Side-chain recognition between a minibinder and acetolactate synthase

A phenylalanine projects from a beta strand of the target, offering its aromatic ring to several binder side chains at once. The target is acetolactate synthase from Litoreibacter roseus, or possibly one domain of it, and its partner is a 94-residue minibinder. All structures and changes in binding described here are predictions, and none has been measured.

Target sequence: MLGARVALGFFLGATASVAEDAIKVPSGAQVVFQEMRIDDGGGSDAVLRVRYVAPQIADTSTYGFDVIEPDLSYLCETHGLLLRSERAPDTREIVISIASEPIAFGETTPEVVQYFDVFRVDSDHCIWSGL

Starting binder: MTADDFELEAARVVVREDGQLRIRAKFALSPDDRMTLLAIVEPDGSPAIEVSPLPKPVMELPEDEARDLAEDLLEQALEAAERGEAEVVYAGGQ

A model of the two together, with the target as the first chain:
């Protein structure tokens, strides 16, 4: 029995770097996918809601909306369109939201920071809806 | 702080066949403080409202006052739509 003296073999696998938890976004905030929801079953008037959590945005002096807004567009183009093509290809609208903690849609909770934008899907691109 | 402190810049209302309304609106408190309102109003009139970003003065309100403000802003957007000052779309009624 060689026990602890054979631990050298385990060092060969110790270089694994795992980056599964956070999605890299322009602001540098650590954004983690929470869930995807489809309002109304995926028809052409359905809305795909892709919801993320980033605890750092609770610090609004550092992570204000102007800082986070590019992340919303980036997430739509990179992750939202992928989820749409896989799960709800007929939807024409994607709502991307990032909250400082998980919240349900329709809660007016002033202590929880949330940023979102609505995008229209056109020719496999996210077009900011203007609202 | 009241809804009169905000200016509606744009709104879009989607009217679904079941009577549900989906509202998107943009408001300005100042040139530097804008927010987007997203709402669903069920056929019985019950609203669900999210606002992003919340301006700092609104974040400091008690929860019930913040909720009342959000409801008043939603009503402004709906009134604008009734006056023809907002986009209205009838979904599923093609």
């Amino acid at each position: 029995m060689l026990g602890a003296r054979v631990a050298l073999g385990f060092f060969l696998g110790a270089t694994a770097s795992v980056a599964e938890d956070a999605i890299k976004v322009p602001s540098g905030a650590q954004v983690v996918f929470q869930e995807m929801r489809i309002d109304d079953g995926g028809g052409s008037d359905a809305v795909l809601r892709v919801r993320y959590v980033a605890p750092q945005i609770a610090d609004t002096s550092t992570y204000g909306f102007d800082v986070i807004e590019p992340d919303l567009s980036y997430l739509c183009e990179t992750h939202g369109l992928l989820l749409r093509s896989e799960r709800a290809p007929d939807t024409r609208e994607i709502v991307i939201s990032i909250a400082s903690e998980p919240i349900a849609f329709g809660e007016t909770t002033p202590e929880v920071v949330q940023y979102f934008d609505v995008f229209r899907v056109d020719s496999d691109h996210c077009i900011w809806s203007g609202l | 702080m009241t809804a009169d402190d905000f200016e509606l810049e744009a709104a879009r209302v989607v009217v679904r066949e079941d009577g549900q309304l989906r509202i998107r609106a943009k408001f300005a408190l100042s040139p530097d403080d804008r927010m987007t309102l997203l709402a669903i109003v069920e056929p019985d009139g019950s609203p669900a409202i999210e606002v992003s970003p919340l301006p700092k003065p609104v974040m400091e309100l008690p929860e019930d006052e913040a909720r009342d403000l959000a409801e008043d802003l939603l009503e402004q957007a709906l009134e604008a739509a009734e006056r023809g000052e907002a986009e209205v779309v009838y979904a599923g009624g093609q």

That ring, target Phe116, meets Thr36 and Leu38 from the binder's third strand and Glu50 and Ser52 from its fourth. Arginines on the binder's first two strands pair with acidic target residues, and its second helix lies against target Pro110. Each variant mutates the current lead, initially the starting binder.

T36L+E63N changes the threonine against target Phe116 and the helical glutamate against Pro110. The modelled interaction gets much stronger, and this variant becomes the current lead. Both contacts persist, while binder Asn63 adds a hydrogen bond to target Glu111. Leucine probably suits the ring better, and an amide can donate a bond where a carboxylate would be repelled, but the two contributions cannot be separated.

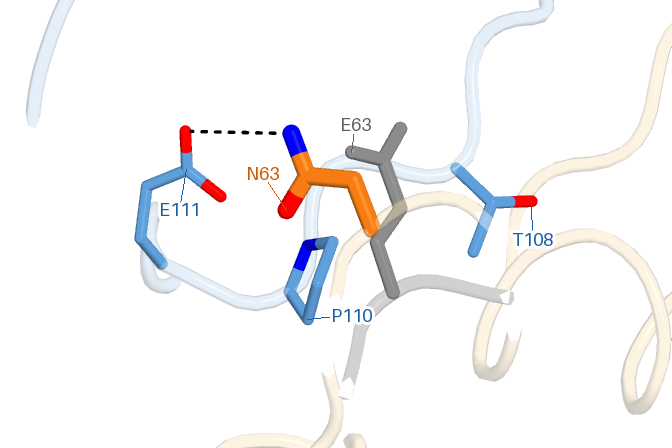
E63N, with the old side chain gray, the new one orange, and target Thr108, Pro110 and Glu111 blue. In every panel, a dashed line is a polar contact in that particular model; the description keeps to bonds found in a majority of the models.

R22L+V51A+A66R replaces a second-strand arginine that touches target Asp39 and bonds to the Asp45 backbone, a valine grazing Gln114 and Phe116, and an alanine against Pro110. It comes out far behind in the prediction. Binder Leu22 finds no lasting partner and Arg66 only brushes the proline, so either change may contribute.

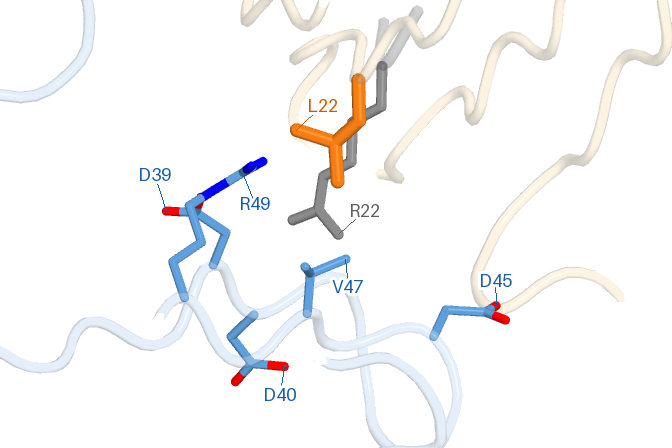
R22L near target Asp39, Asp45 and Val47.

In R16N+A48T+N63S, the old arginine skims the target loop around Gly41, the alanine touches Gly106, and the asparagine bonds to Glu111. The combination is predicted to be very harmful. Binder Asn16 and Thr48 contact the respective glycines, but Ser63 keeps only target Pro110. Serine may be too short to preserve the hydrogen bond.

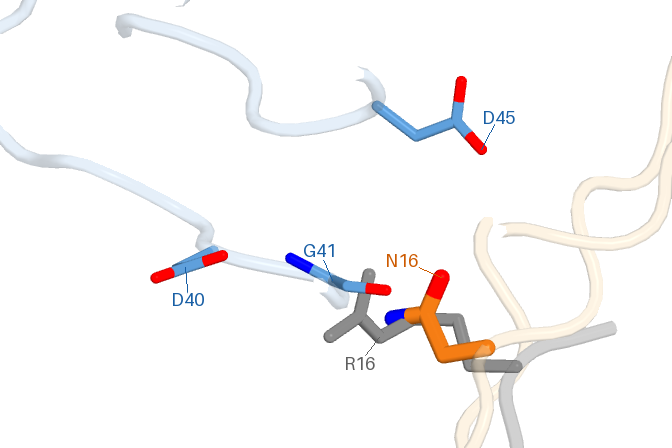
R16N beside target Asp40, Gly41 and Asp45.

L36K+E50A+L54Y alters the leucines against target Phe116 and Pro110, along with binder Glu50, which forms a salt bridge to target Arg51 and bonds to the Gly106 backbone. The modelled interaction gets much weaker. Binder Lys36 gains a salt bridge to target Asp117 and the tyrosine stays on the proline, but the alanine retains only Phe116. The new ion pair probably cannot repay the glutamate's lost contacts.

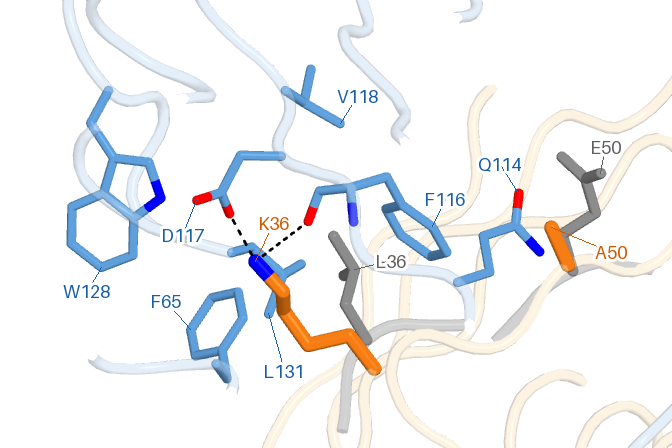
E50A and L36K with target Gln114, Phe116 and Asp117.

M59P+N63M involves both binder helices, where the methionine rests on target Val113 and the asparagine meets Pro110 and Glu111. This variant falls far behind in the prediction, with no reliable placement on the target. Proline may disturb the first helix, and methionine cannot reproduce the amide's hydrogen bond.

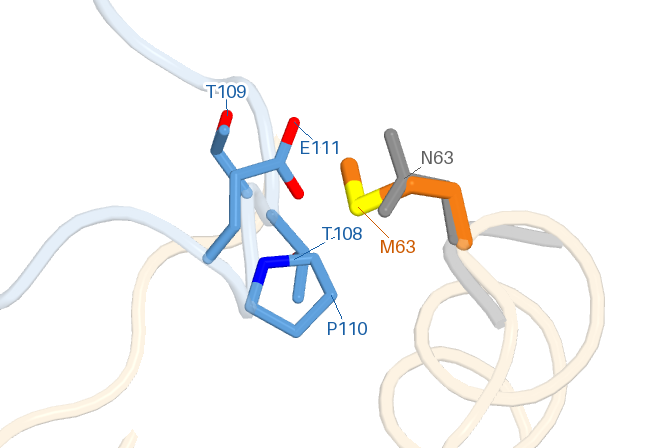
N63M overlaid on the current lead's pose, near target Thr108, Pro110 and Glu111.

A25I+E50I+S52I puts isoleucine in place of an alanine grazing target Leu131, the glutamate paired with Arg51, and a serine bonded to the Phe116 backbone. Predicted binding is much weaker, and the binding geometry is uncertain. A plausible cause is that branched hydrocarbons leave polar target groups without partners.

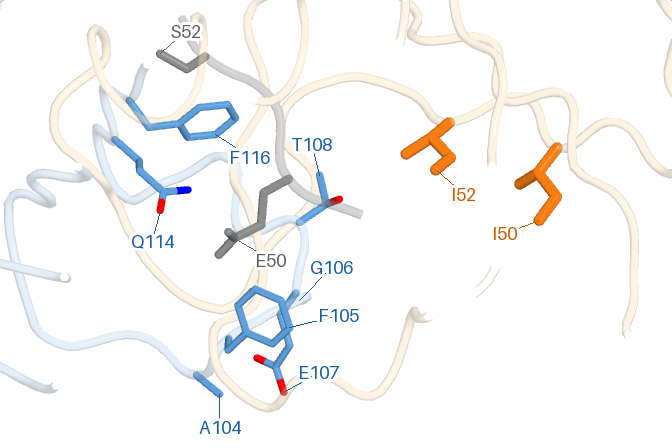
E50I and S52I overlaid on the current lead's pose, with target Phe105, Gly106 and Phe116.

R16S+L36R+N63S changes the arginine near target Asp40, the leucine on Phe116 and the asparagine bonded to Glu111. Together these are predicted to be very harmful, and no trustworthy complex emerges. A charge beside the ring and a shorter side chain at binder position 63 could both be costly.

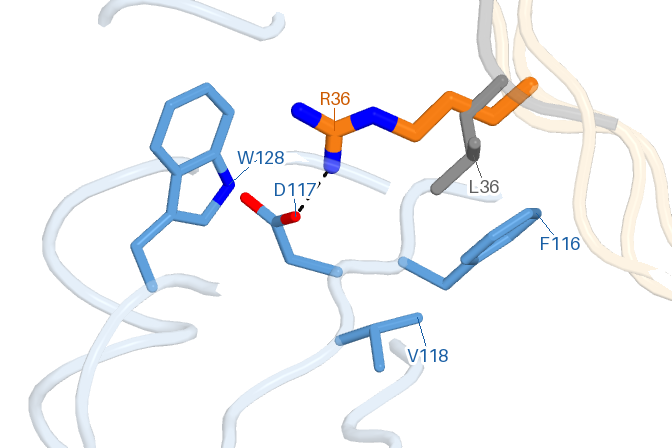
L36R beside target Phe116, Asp117 and Trp128.

In L38F+E50I+A91H, the original leucine nestles among target Val95, Phe116 and Val118, the glutamate pairs with Arg51, and the alanine touches Asp45. The variant comes out far behind in the prediction, its position unresolved. Phenylalanine might crowd the hydrophobic patch, though losing the salt bridge could be enough.

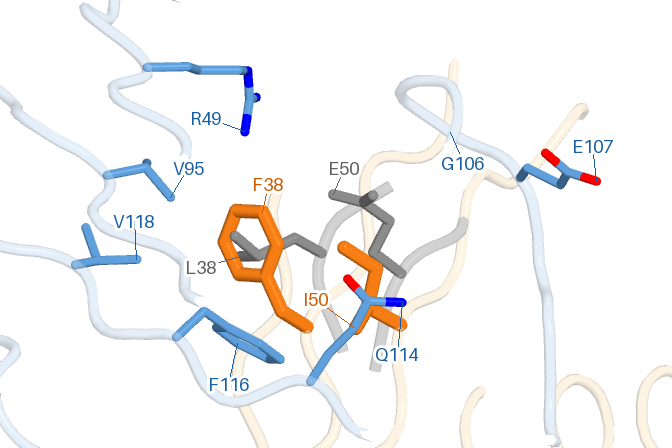
E50I and L38F with target Val95, Gly106, Phe116 and Val118.

R22M+L36H+M59V replaces the arginine bonded to the target's Asp45 backbone, the leucine on Phe116 and the methionine on Val113. The modelled interaction weakens sharply, and its contacts cannot be read reliably. Histidine's polarity and valine's shorter reach may make for poorer hydrophobic contact.

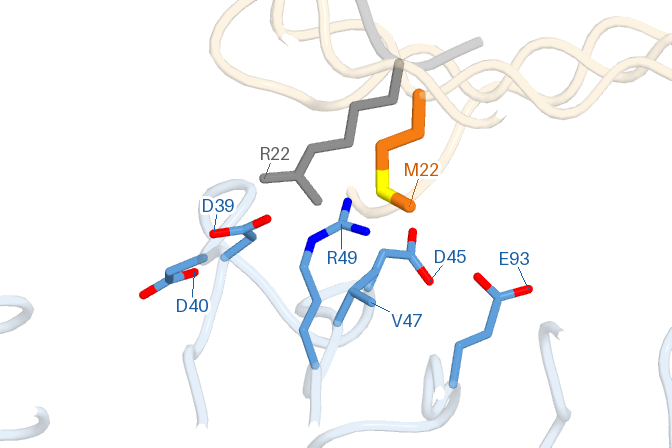
R22M near target Asp39, Asp45 and Val47.

R16L+A25V+L54V alters light contacts with the target's Gly41 loop and Leu131, plus the binder loop leucine against target Pro110. The prediction puts it far behind the current lead, without a settled binding mode. The contacts do not explain so large a loss.

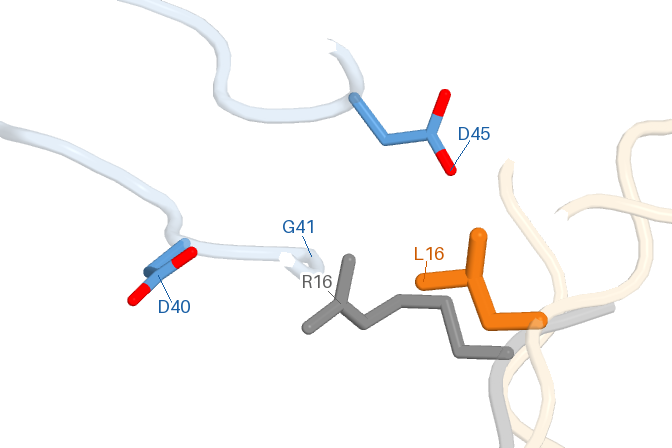
R16L beside target Asp40, Gly41 and Asp45.

R24H+L36F+P53F changes an arginine that pairs with target Glu93 and lies across Val118 and Leu131, the leucine on Phe116, and a proline against Phe65 and Tyr115. The set is predicted to be very harmful and yields no dependable arrangement. Replacing the proline may reshape the binder loop or overfill its aromatic niche, although the other mutations could share the blame.

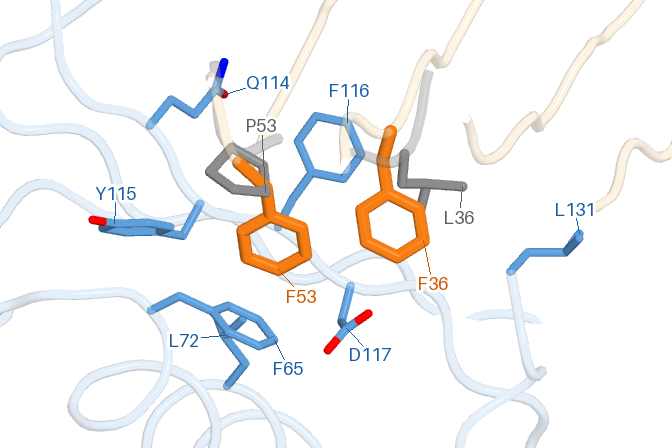
P53F and L36F with target Phe65, Tyr115 and Phe116.

R16G+Q20N+V51A shortens an arginine skimming the target's Gly41 loop, a glutamine with no regular partner, and a valine grazing target Gln114 and Phe116. It comes out ahead in the prediction, and all three mutations join the current lead. Binder Asp18 now touches target Gly41, binder Arg22 trades its backbone bond for a salt bridge to target Asp39, and binder Ser52 bonds to the target's Gln114 backbone. Since the gains lie at unmutated positions, the trimming may let neighbouring residues settle differently.

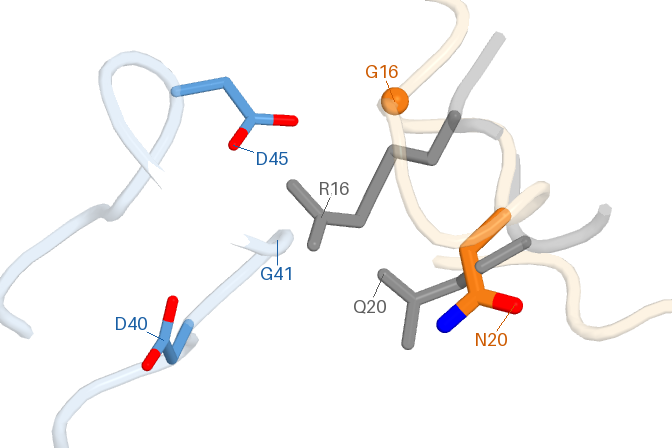
R16G and Q20N with target Asp40, Gly41 and Asp45.

E50L+G92K exchanges the glutamate paired with target Arg51 and a loop glycine that brushes Ser44. The modelled interaction gets much weaker, leaving the binder's placement in doubt. Leucine approximates glutamate's size but lacks its charge, which suggests that filling this space is insufficient.

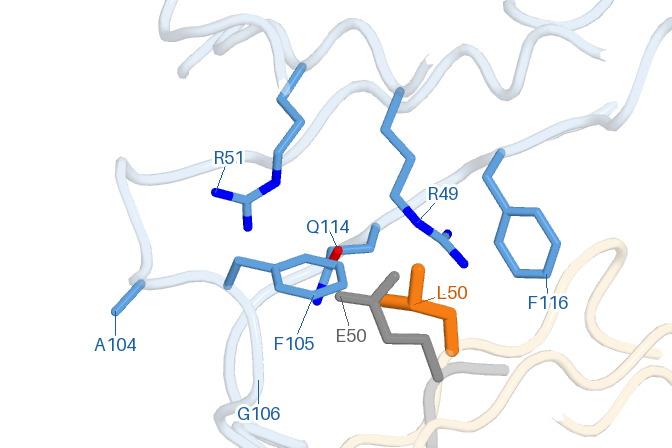
E50L among target Arg51, Phe105, Gly106 and Phe116.

R24I+L36W+I40V changes the arginine paired with target Glu93, the leucine on Phe116 and a third-strand isoleucine on Phe105. These are predicted to be helpful together and are carried forward. Binder Ile24 gives up the salt bridge and lies against target Gly130 and Leu131, while the tryptophan and valine keep their respective phenylalanines. Binder Arg12 gains a bond to the target's Ser129 backbone, and binder Arg22 moves from target Asp39 to Val47. Broader nonpolar contact may outweigh the lost ion pairs, though no single mutation can be credited.

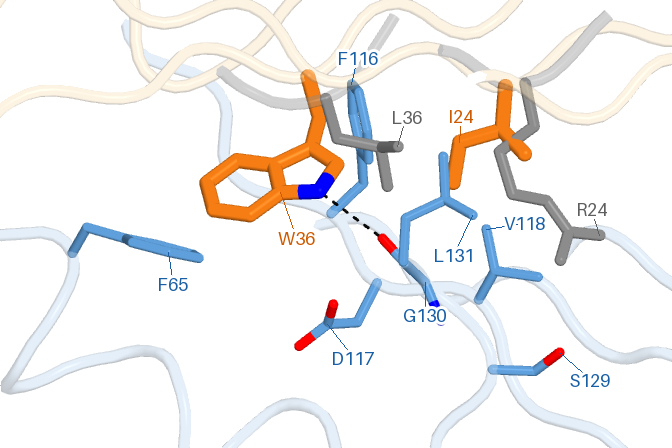
R24I and L36W with target Phe116, Gly130 and Leu131.

R12V+L54H replaces that first-strand arginine, which also touches target Leu131, and the leucine on Pro110. The pair lands far behind in the prediction, with no convincing docked structure. Valine's side chain cannot donate a hydrogen bond, and histidine may suit the proline ring less well than leucine.

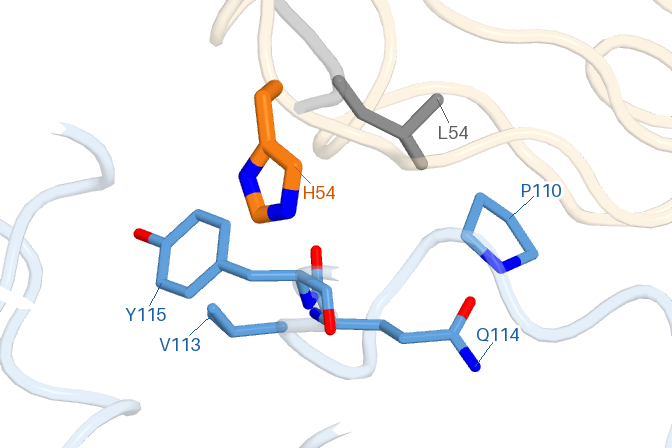
L54H overlaid on the current lead's pose, near target Pro110, Val113 and Tyr115.

In R22A+E50K, the outgoing arginine rests on target Val47, and the glutamate engages Arg51, Gly106 and Gln114. Modelled binding becomes much weaker, and the complex is poorly defined. Lysine would bring positive charge toward the target's Arg51, probably turning attraction into repulsion.

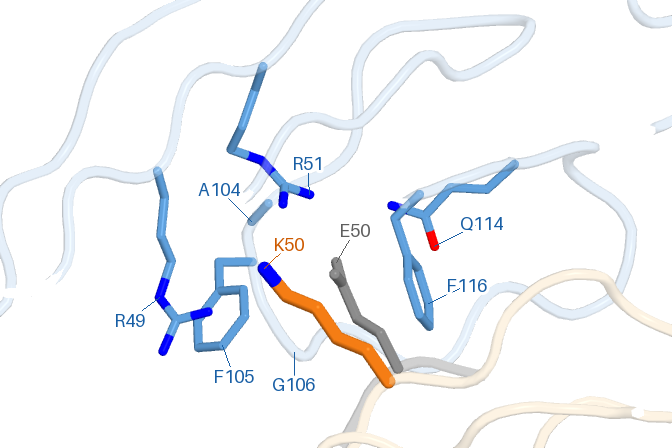
E50K overlaid on the current lead's pose, beside target Arg49, Arg51 and Phe105.

R22M+V40W+M59Y changes the arginine on target Val47, the valine on Phe105 and the methionine against Glu111 and Val113. It is predicted to be very harmful, and the binder shifts. Binder Met22 touches target Asp39 and Val47, and the tryptophan reaches Arg49, Phe105 and Gly106, but the tyrosine only grazes Pro110. Binder Glu50 loses target Phe105, while binder Arg12 approaches the like-charged target Arg120. The bulky rings may gain local contact at the expense of overall fit.

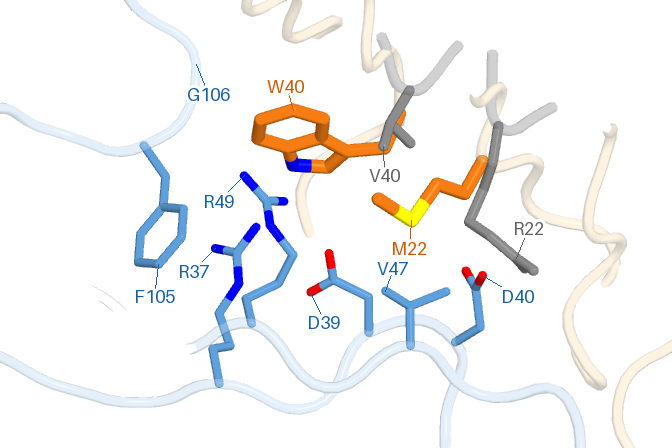
R22M and V40W with target Asp39, Val47, Arg49 and Phe105.

The best design overall is the lead that emerges from R24I+L36W+I40V. Relative to the start it carries R16G+Q20N+R24I+T36W+I40V+V51A+E63N, and it comes out far ahead in the prediction, with a confidently modelled interface.

Final binder: MTADDFELEAARVVVGEDGNLRIIAKFALSPDDRMWLLAVVEPDGSPAIEASPLPKPVMELPNDEARDLAEDLLEQALEAAERGEAEVVYAGGQ

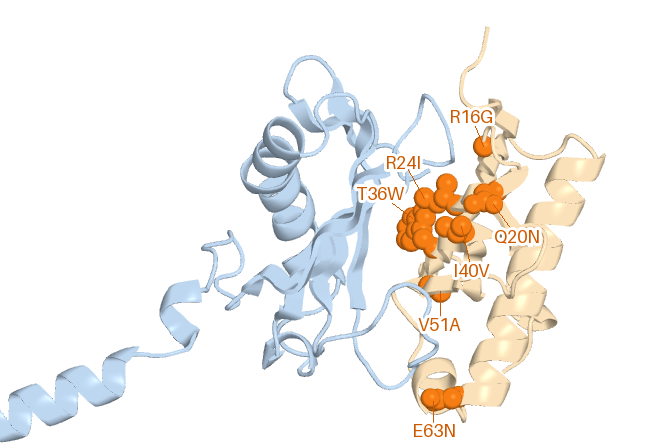
The whole final complex, with the target pale blue, the binder pale orange and side chains that differ from the start as orange spheres.

The predictions favor a hydrophobic sheet face on the binder: Trp36 and Leu38 over target Phe116, a compact Val40 on target Phe105, and Ile24 against target Leu131. Beside this face they favor specific polar partners, above all binder Glu50 for target Arg51, along with binder Ser52, Arg12 and Asn63 as hydrogen-bond donors. At the rim, they favor keeping binder Arg22 near target Val47, binder Pro53 against target Phe65 and Tyr115, and binder Leu54 and Met59 along the target loop from Pro110 to Val113. Small residues suffice at binder positions 16 and 51.

The changes to avoid are nonpolar or positive side chains at binder position 50, positive charge at 36, a large ring at 40, and loss of the amide at 63. Because every variant combines mutations, these preferences remain inferences, best supported where different replacements share a predicted outcome, as they do at binder Glu50.